Mutating a nanobody against a sugar phosphate isomerase/epimerase

The target is a sugar phosphate isomerase/epimerase from Chloroflexota.

Target sequence: MMAELDTYWVQHGGGDPAFWIRRMTNRMPVVHLKDMTIQDHNIQVMAEVGEGNLNWPAILDACREANVEWYAVEQDICQRDPFESLAISYRNLKAMGLQ

Starting nanobody, numbered sequentially along its chain: DVQLVESGGGLVNPGGSLRLSCAASGRTSSIFLMGWFRQAPGKEREFVVAIDIGGRTYDAVSLEGRFTISRDNAKNTVYLQINSLRPEDTAVYYCASSNILVENPRYFPLIMDYWGQGTLVTVSS

Structure prediction before any mutation:
């Protein structure tokens, strides 16, 4: 009965990641944290967490309320060295209060 | 919210063995990964070995298999067994943990949230 939610794909599909995270309270120990931005010609692309358009304050509050335990921080498609992308995502998440 | 306490460091002769312990307390259910790093005098901290919640281990290739990590889940403790000790193994050994999943261990130095105070291992020359 365990679920895993990917914030990028929920947003890409037109959903609200924070809303769905809250609906999975105590059922989802792992959340995949990914961000999305819009480039020229309305193309949706992956971005480092905190550098795109997702509502991270709401998402992180929802994770805390839903008792999420672990966070997968990966970026499937990077516009720069994947190590640098992860460093940006990690720093942004810590600055936003991820524990 | 996670505290890590290392123990077991000391002075050892070349060729000897030593076992280090790292006990975790606090929000231990959030720990996905625990591991060991070391820092020799005048050098940068380097990755040694780690173990994740599923029991998979990761080790630095340059260490020739002399370093083994194991875990006692009942005690929230990981152990580092160091065999065939050499003077170049002299360093402060740090325990570290993370609640972040990454697939490639090259990223482990980047994502560690909690660190112990370190325990000194000295191999006599």
């Amino acid at each position: 009965m365990m679920a895993e939610l990917d914030t990028y794909w929920v947003q890409h599909g037109g959903g609200d990641p924070a809303f769905w995270i809250r609906r999975m309270t105590n059922r989802m120990p792992v959340v995949h944290l990914k961000d999305m931005t819009i480039q020229d010609h309305n193309i949706q692309v992956m971005a480092e967490v905190g550098e795109g358009n997702l509502n991270w304050p709401a998402i992180l509050d929802a994770c805390r309320e839903a008792n999420v335990e672990w966070y997968a921080v990966e970026q499937d498609i990077c516009q720069r060295d994947p190590f640098e992308s992860l460093a940006i995502s990690y720093r942004n998440l810590k600055a936003m209060g991820l524990q | 919210d996670v505290q890590l306490v290392e123990s077991g460091g000391g002075l050892v002769n070349p060729g000897g063995s030593l076992r280090l312990s790292c006990a975790a307390s606090g929000r231990t259910s959030s720990i996905f990964l625990m591991g060991w790093f070391r820092q020799a005098p005048g050098k940068e901290r380097e990755f040694v070995v780690a173990i994740d919640i599923g029991g998979r281990t990761y080790d630095a290739v340059s260490l020739e298999g002399r370093f083994t990590i194991s875990r006692d889940n009942a005690k929230n403790t990981v152990y580092l067994q160091i065999n065939s000790l050499r003077p170049e193994d002299t360093a402060v050994y740090y325990c570290a943990s993370s609640n972040i999943l990454v697939e490639n261990p090259r990223y482990f130095p980047l994502i560690m949230d909690y660190w112990g105070q370190g325990t000194l291992v000295t191999v006599s020359s």

All structures and binding effects here are computed rather than measured, and may be mistaken.

Binder Asn99 hydrogen-bonds to the target backbone at Tyr71 and Gln99. How does N99I alter predicted recognition?

Result: Recognition worsens greatly. No reliable bound arrangement emerges, so contacts cannot explain the loss.

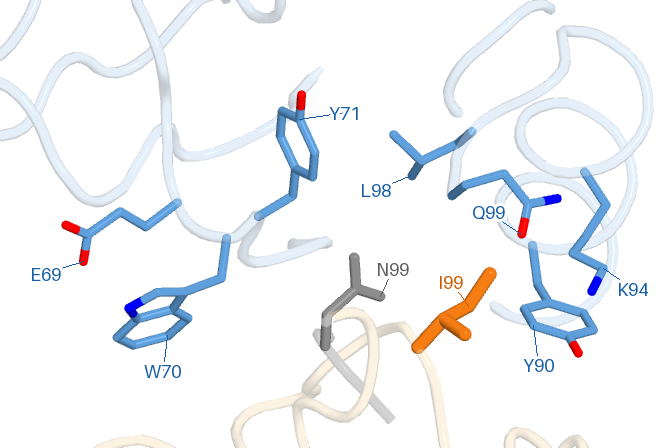
N99I near target Tyr71 and Gln99, with the old side chain gray, the new one orange and target residues blue. These views use one predicted model apiece and draw its polar contacts as dashes; the text follows the consensus of the predictions, so the two can differ.

Binder Leu101 lies against target Trp70, Tyr71 and Ala72, pairing backbones with Tyr71 and Val73. Is L101Q predicted to bind more strongly, more weakly or the same?

Result: More strongly in the model, and it becomes the incumbent. Glutamine keeps the pairing and hydrogen-bonds to Trp70, which probably rewards a polar neighbour. Binder Arg106 also meets target Phe83, while binder Ser30 loses its bond to Trp70.

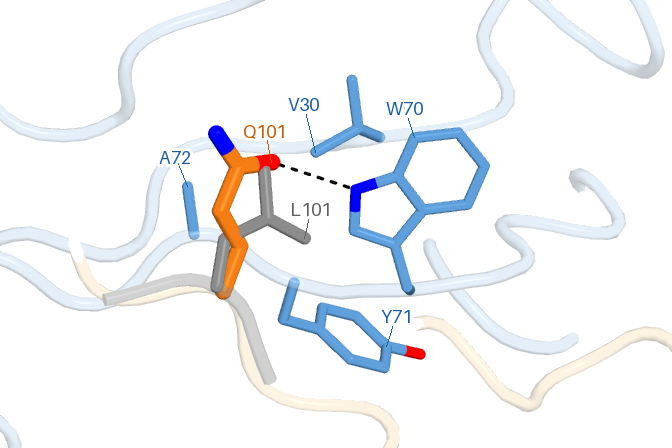
L101Q beside target Trp70, Tyr71 and Ala72.

Binder Ser30 grazes target Glu69 and Trp70, and binder Leu110 rests on target Phe83, Leu86 and Ala87. What is the predicted effect of S30R with L110M?

Result: Positive, and both carry forward. Arginine lies against Glu69 and hydrogen-bonds to the target backbone there and at Gln99, while methionine adds target Tyr90. Longer reach may help at either position.

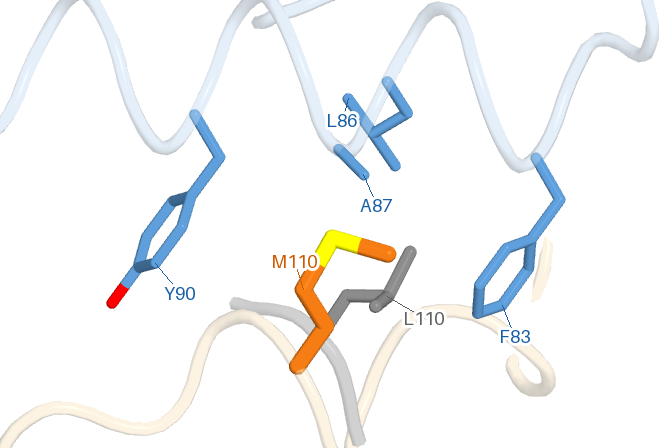
L110M beside target Phe83, Leu86, Ala87 and Tyr90.

Binder Tyr107 and Met110 share target Phe83 and Leu86, with Met110 also covering Ala87 and Tyr90. Does Y107W with M110I hurt predicted binding?

Result: Yes, predicted binding suffers. Tryptophan adds target Pro82, but isoleucine gives up Leu86 and Ala87. Poorer coverage of this helix may be responsible, though neither mutation is isolated.

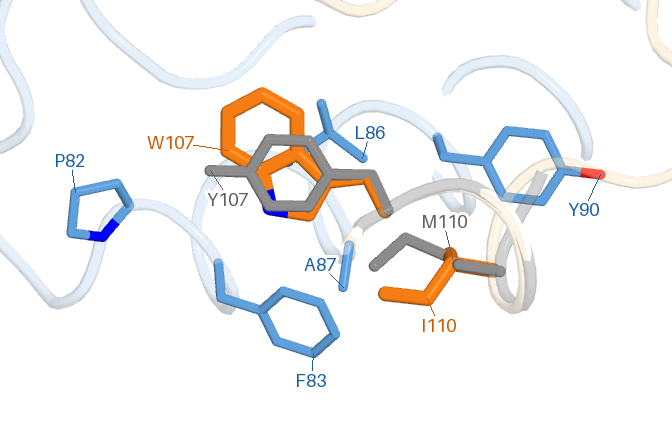
Y107W and M110I near target Pro82, Phe83, Leu86 and Tyr90.

Binder Ser29 brushes target Glu69, while binder Asp113 hydrogen-bonds to target Tyr90 and forms a salt bridge with Lys94. Does S29A with D113F gain or lose predicted affinity?

Result: It loses predicted affinity. Alanine remains peripheral, and phenylalanine contacts target Tyr90, Lys94, Leu98 and Gln99. The likelier cost is the loss of aspartate's polar bonds, which a phenyl ring cannot make.

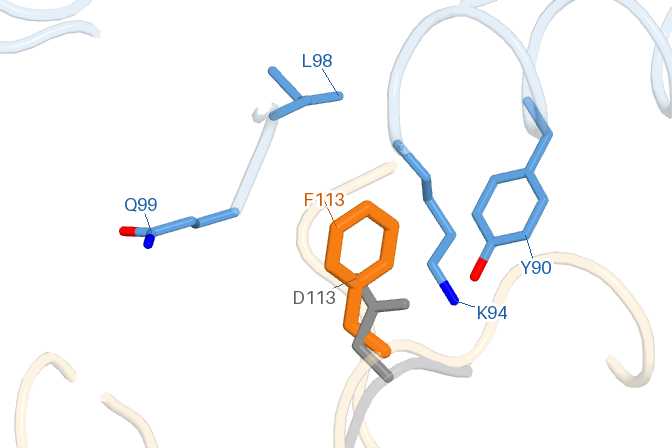
D113F among target Tyr90, Lys94, Leu98 and Gln99.

In the incumbent, binder Asn99 touches target Trp70 besides bonding to Tyr71 and Gln99. How does N99I alter predicted recognition here?

Result: Recognition worsens. Isoleucine keeps the Tyr71 backbone pairing and contacts target Leu98 and Gln99. Its side chain cannot hydrogen-bond to Gln99, which may matter in this background.

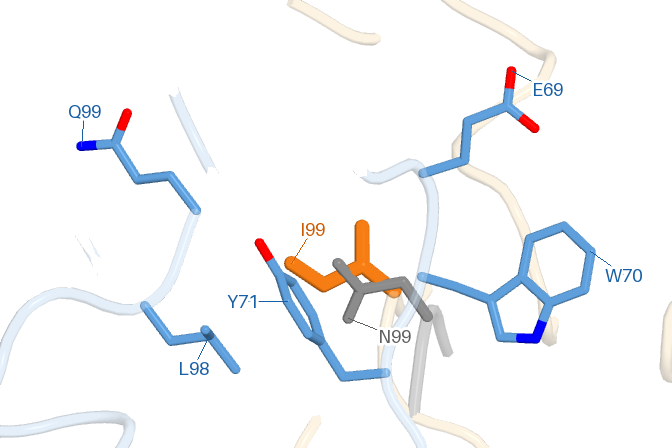
N99I near target Trp70, Tyr71, Leu98 and Gln99.

Binder Phe32 leans on target Trp70, and binder Ile100 on target Val73 and Tyr90. Where does F32M with I100L belong: stronger, weaker or unchanged predicted binding?

Result: Much weaker predicted binding. Both positions keep their partners and leucine adds target Tyr71, but binder Asn99 loses its backbone bond to that residue. One or both new shapes may disturb the pairing with the target strand.

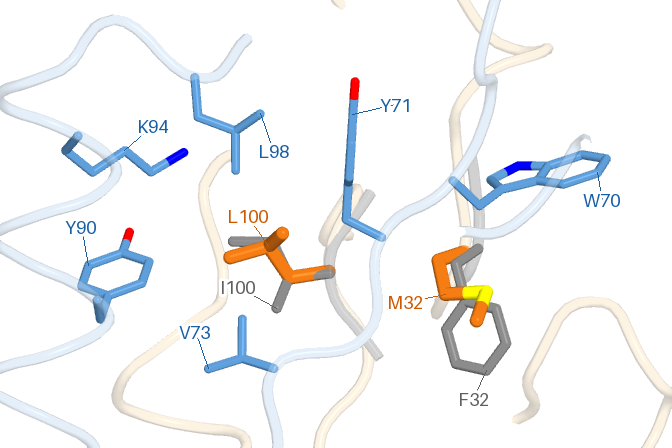
F32M and I100L near target Trp70, Tyr71, Val73 and Tyr90.

Binder Glu103 touches target Glu74 and sits near Asp76, all negatively charged. What is the predicted effect of E103L?

Result: Neutral, so the incumbent stays. Leucine still touches Glu74 and removes the like-charge encounter, suggesting that the repulsion costs little.

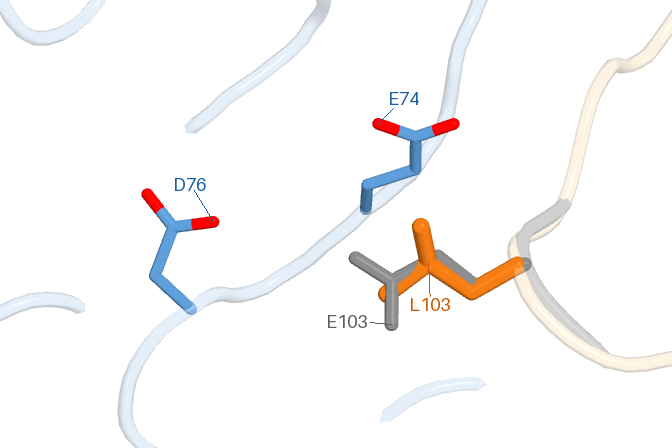
E103L beside target Glu74 and Asp76.

Binder Phe32 and Ile53 both press against target Trp70. Is F32D with I53V expected to hurt binding?

Result: Yes, predicted binding suffers badly, and the binder cannot be placed reliably. Putting a charge where an aromatic ring meets tryptophan is a plausible cause, but no contacts are available to confirm it.

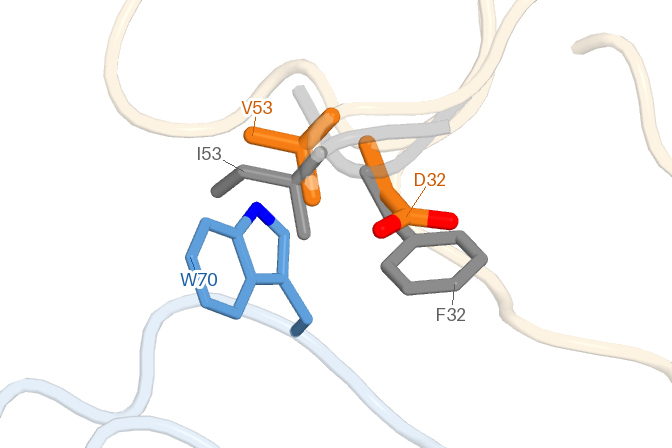
F32D and I53V with target Trp70.

Binder Ser29 only skims target Glu69. Does S29G gain or lose predicted affinity against the incumbent?

Result: Neither gain nor loss is predicted, and serine stays. Glycine makes the same faint contact, so this side chain seems to contribute little.

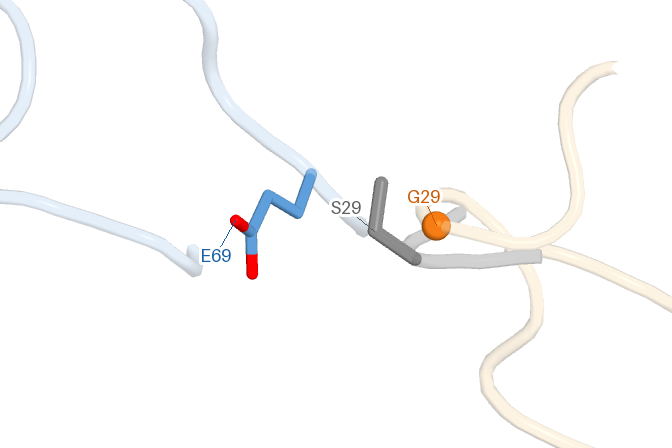
S29G near target Glu69.

Binder Met110 spans target Phe83, Leu86, Ala87 and Tyr90. How does M110V alter predicted recognition?

Result: Recognition worsens sharply. Valine retains only Phe83 and Ala87. A short, beta-branched side chain probably cannot reach along the helix, consistent with the earlier variant containing M110I.

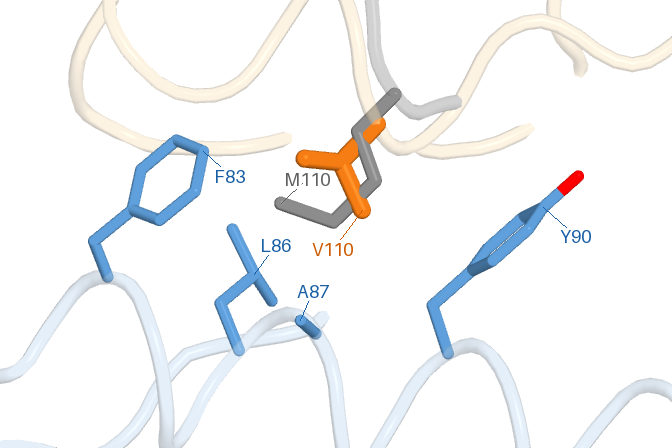
M110V beside target Phe83, Leu86, Ala87 and Tyr90.

Binder Tyr107 sits on target Phe83 and Leu86. Is Y107T predicted to give a stronger binder, a weaker one or no change?

Result: No appreciable change is predicted, and tyrosine stays. Threonine touches both residues, suggesting that the aromatic ring is dispensable.

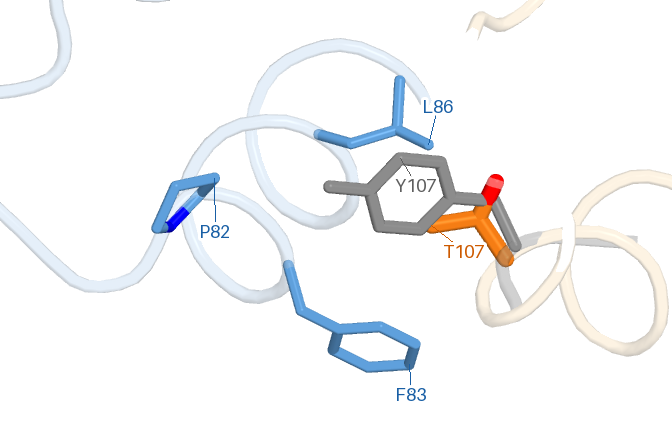
Y107T near target Pro82, Phe83 and Leu86.

With binder Tyr107 still against target Phe83 and Leu86, what verdict describes the predicted effect of Y107M?

Result: Positive, making this the incumbent. Methionine keeps both partners and extends to target Ala87 and Tyr90. Its flexible chain probably follows the helix better, even though binder Val102, Glu103 and Met110 lose touch with target Leu86, Glu74 and Phe83, respectively.

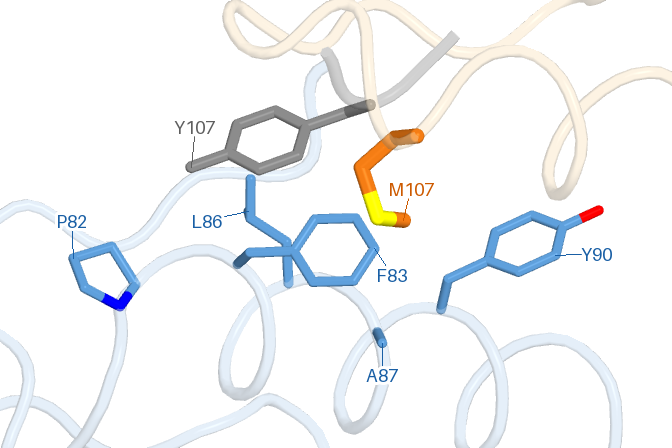
Y107M beside target Phe83, Leu86, Ala87 and Tyr90.

Binder Asn99 still touches target Trp70 and bonds to Tyr71 and Gln99. Does N99I gain or lose predicted affinity against this incumbent?

Result: Predicted affinity holds about level, and asparagine stays. Isoleucine contacts all three and keeps the Tyr71 backbone bond. Retained contact with Trp70 may now offset the missing Gln99 bond, so the mutation's cost appears to depend on the surrounding sequence.

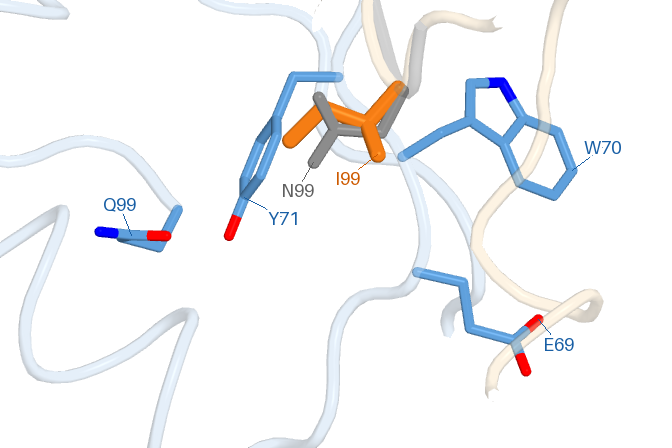
N99I near target Trp70, Tyr71 and Gln99.

Binder Ile31 makes no lasting contact with the target. Does I31V hurt predicted binding?

Result: Yes, predicted binding suffers. Valine has no consistent target partner either, so the contacts leave this unexplained.

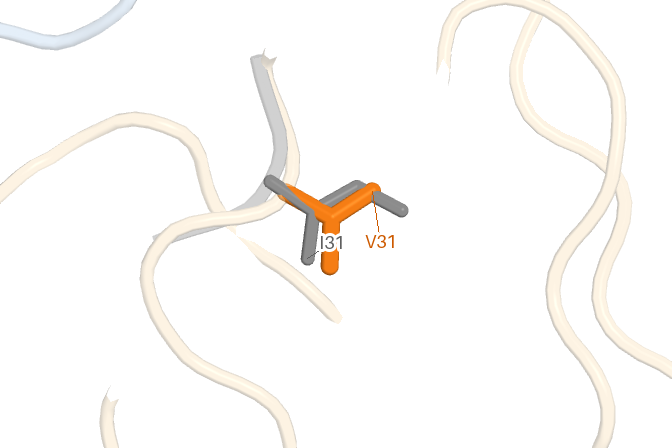
I31V, with no target residue near enough to draw.

Binder Arg30 lies against target Glu69 and hydrogen-bonds to the target backbone there and at Gln99. How does R30P alter predicted recognition?

Result: Recognition becomes far worse. Proline keeps no steady hold on the target, and binder Asn99 also loses its bond to target Gln99. These losses probably drive the decline, and proline's rigid ring may also reshape CDR1.

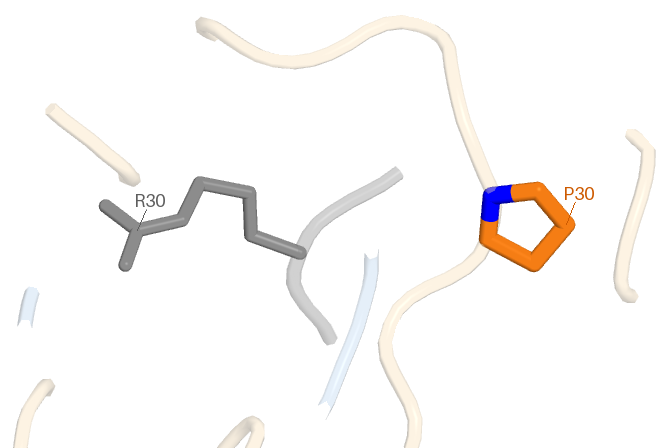
R30P, with the old binder overlaid on the new pose and no target residue near enough to draw.

Binder Ile53 rests against target Trp70. Does I53T count as stronger, weaker or unchanged in predicted binding?

Result: Essentially unchanged in the model, so isoleucine stays. Threonine only grazes Trp70, suggesting that this CDR2 contact is secondary.

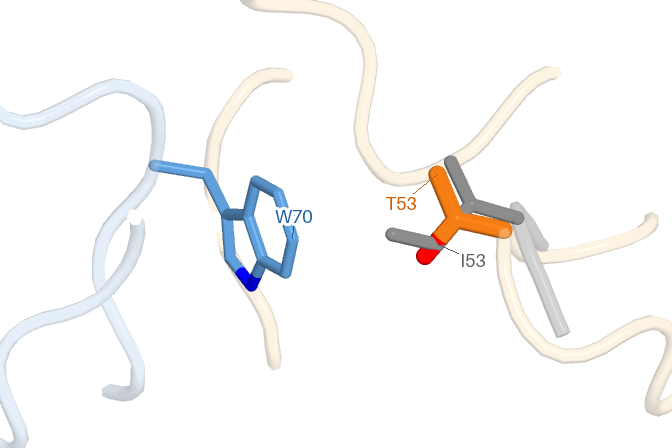
I53T beside target Trp70.

The best design carries S30R, L101Q, Y107M and L110M, and is predicted to bind far better than the starting nanobody.

Final sequence: DVQLVESGGGLVNPGGSLRLSCAASGRTSRIFLMGWFRQAPGKEREFVVAIDIGGRTYDAVSLEGRFTISRDNAKNTVYLQINSLRPEDTAVYYCASSNIQVENPRMFPMIMDYWGQGTLVTVSS

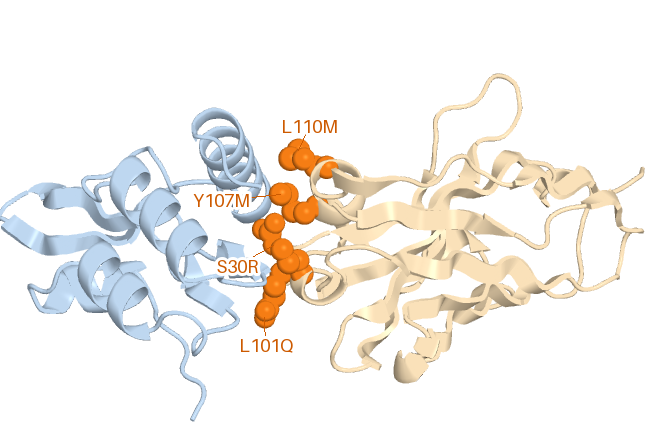
The whole final complex, with the target pale blue, the binder pale orange and the mutated side chains as orange spheres.

The predictions favor a binder whose CDR3 pairs with the target strand at Tyr71 and Val73, through the backbone of binder positions 99 and 101. Glutamine at 101 adds a hydrogen bond to target Trp70, and asparagine is the safer choice at 99 across backgrounds. Binder Phe32 and Ile100 are best retained, although they change only in double mutants.

On the target helix from Phe83 to Tyr90, the predictions favor long, flexible, hydrophobic side chains, with methionine at binder positions 107 and 110 alongside Ile111. Paired mutations also support binder Arg30 reaching the target backbone and binder Asp113 meeting target Tyr90 and Lys94.

Binder positions 29, 53 and 103 tolerate the single mutations tried. The predictions argue against proline at binder position 30, valine at 31 and short or beta-branched residues at 110, and less directly against a negative charge at 32 or losing the one at 113.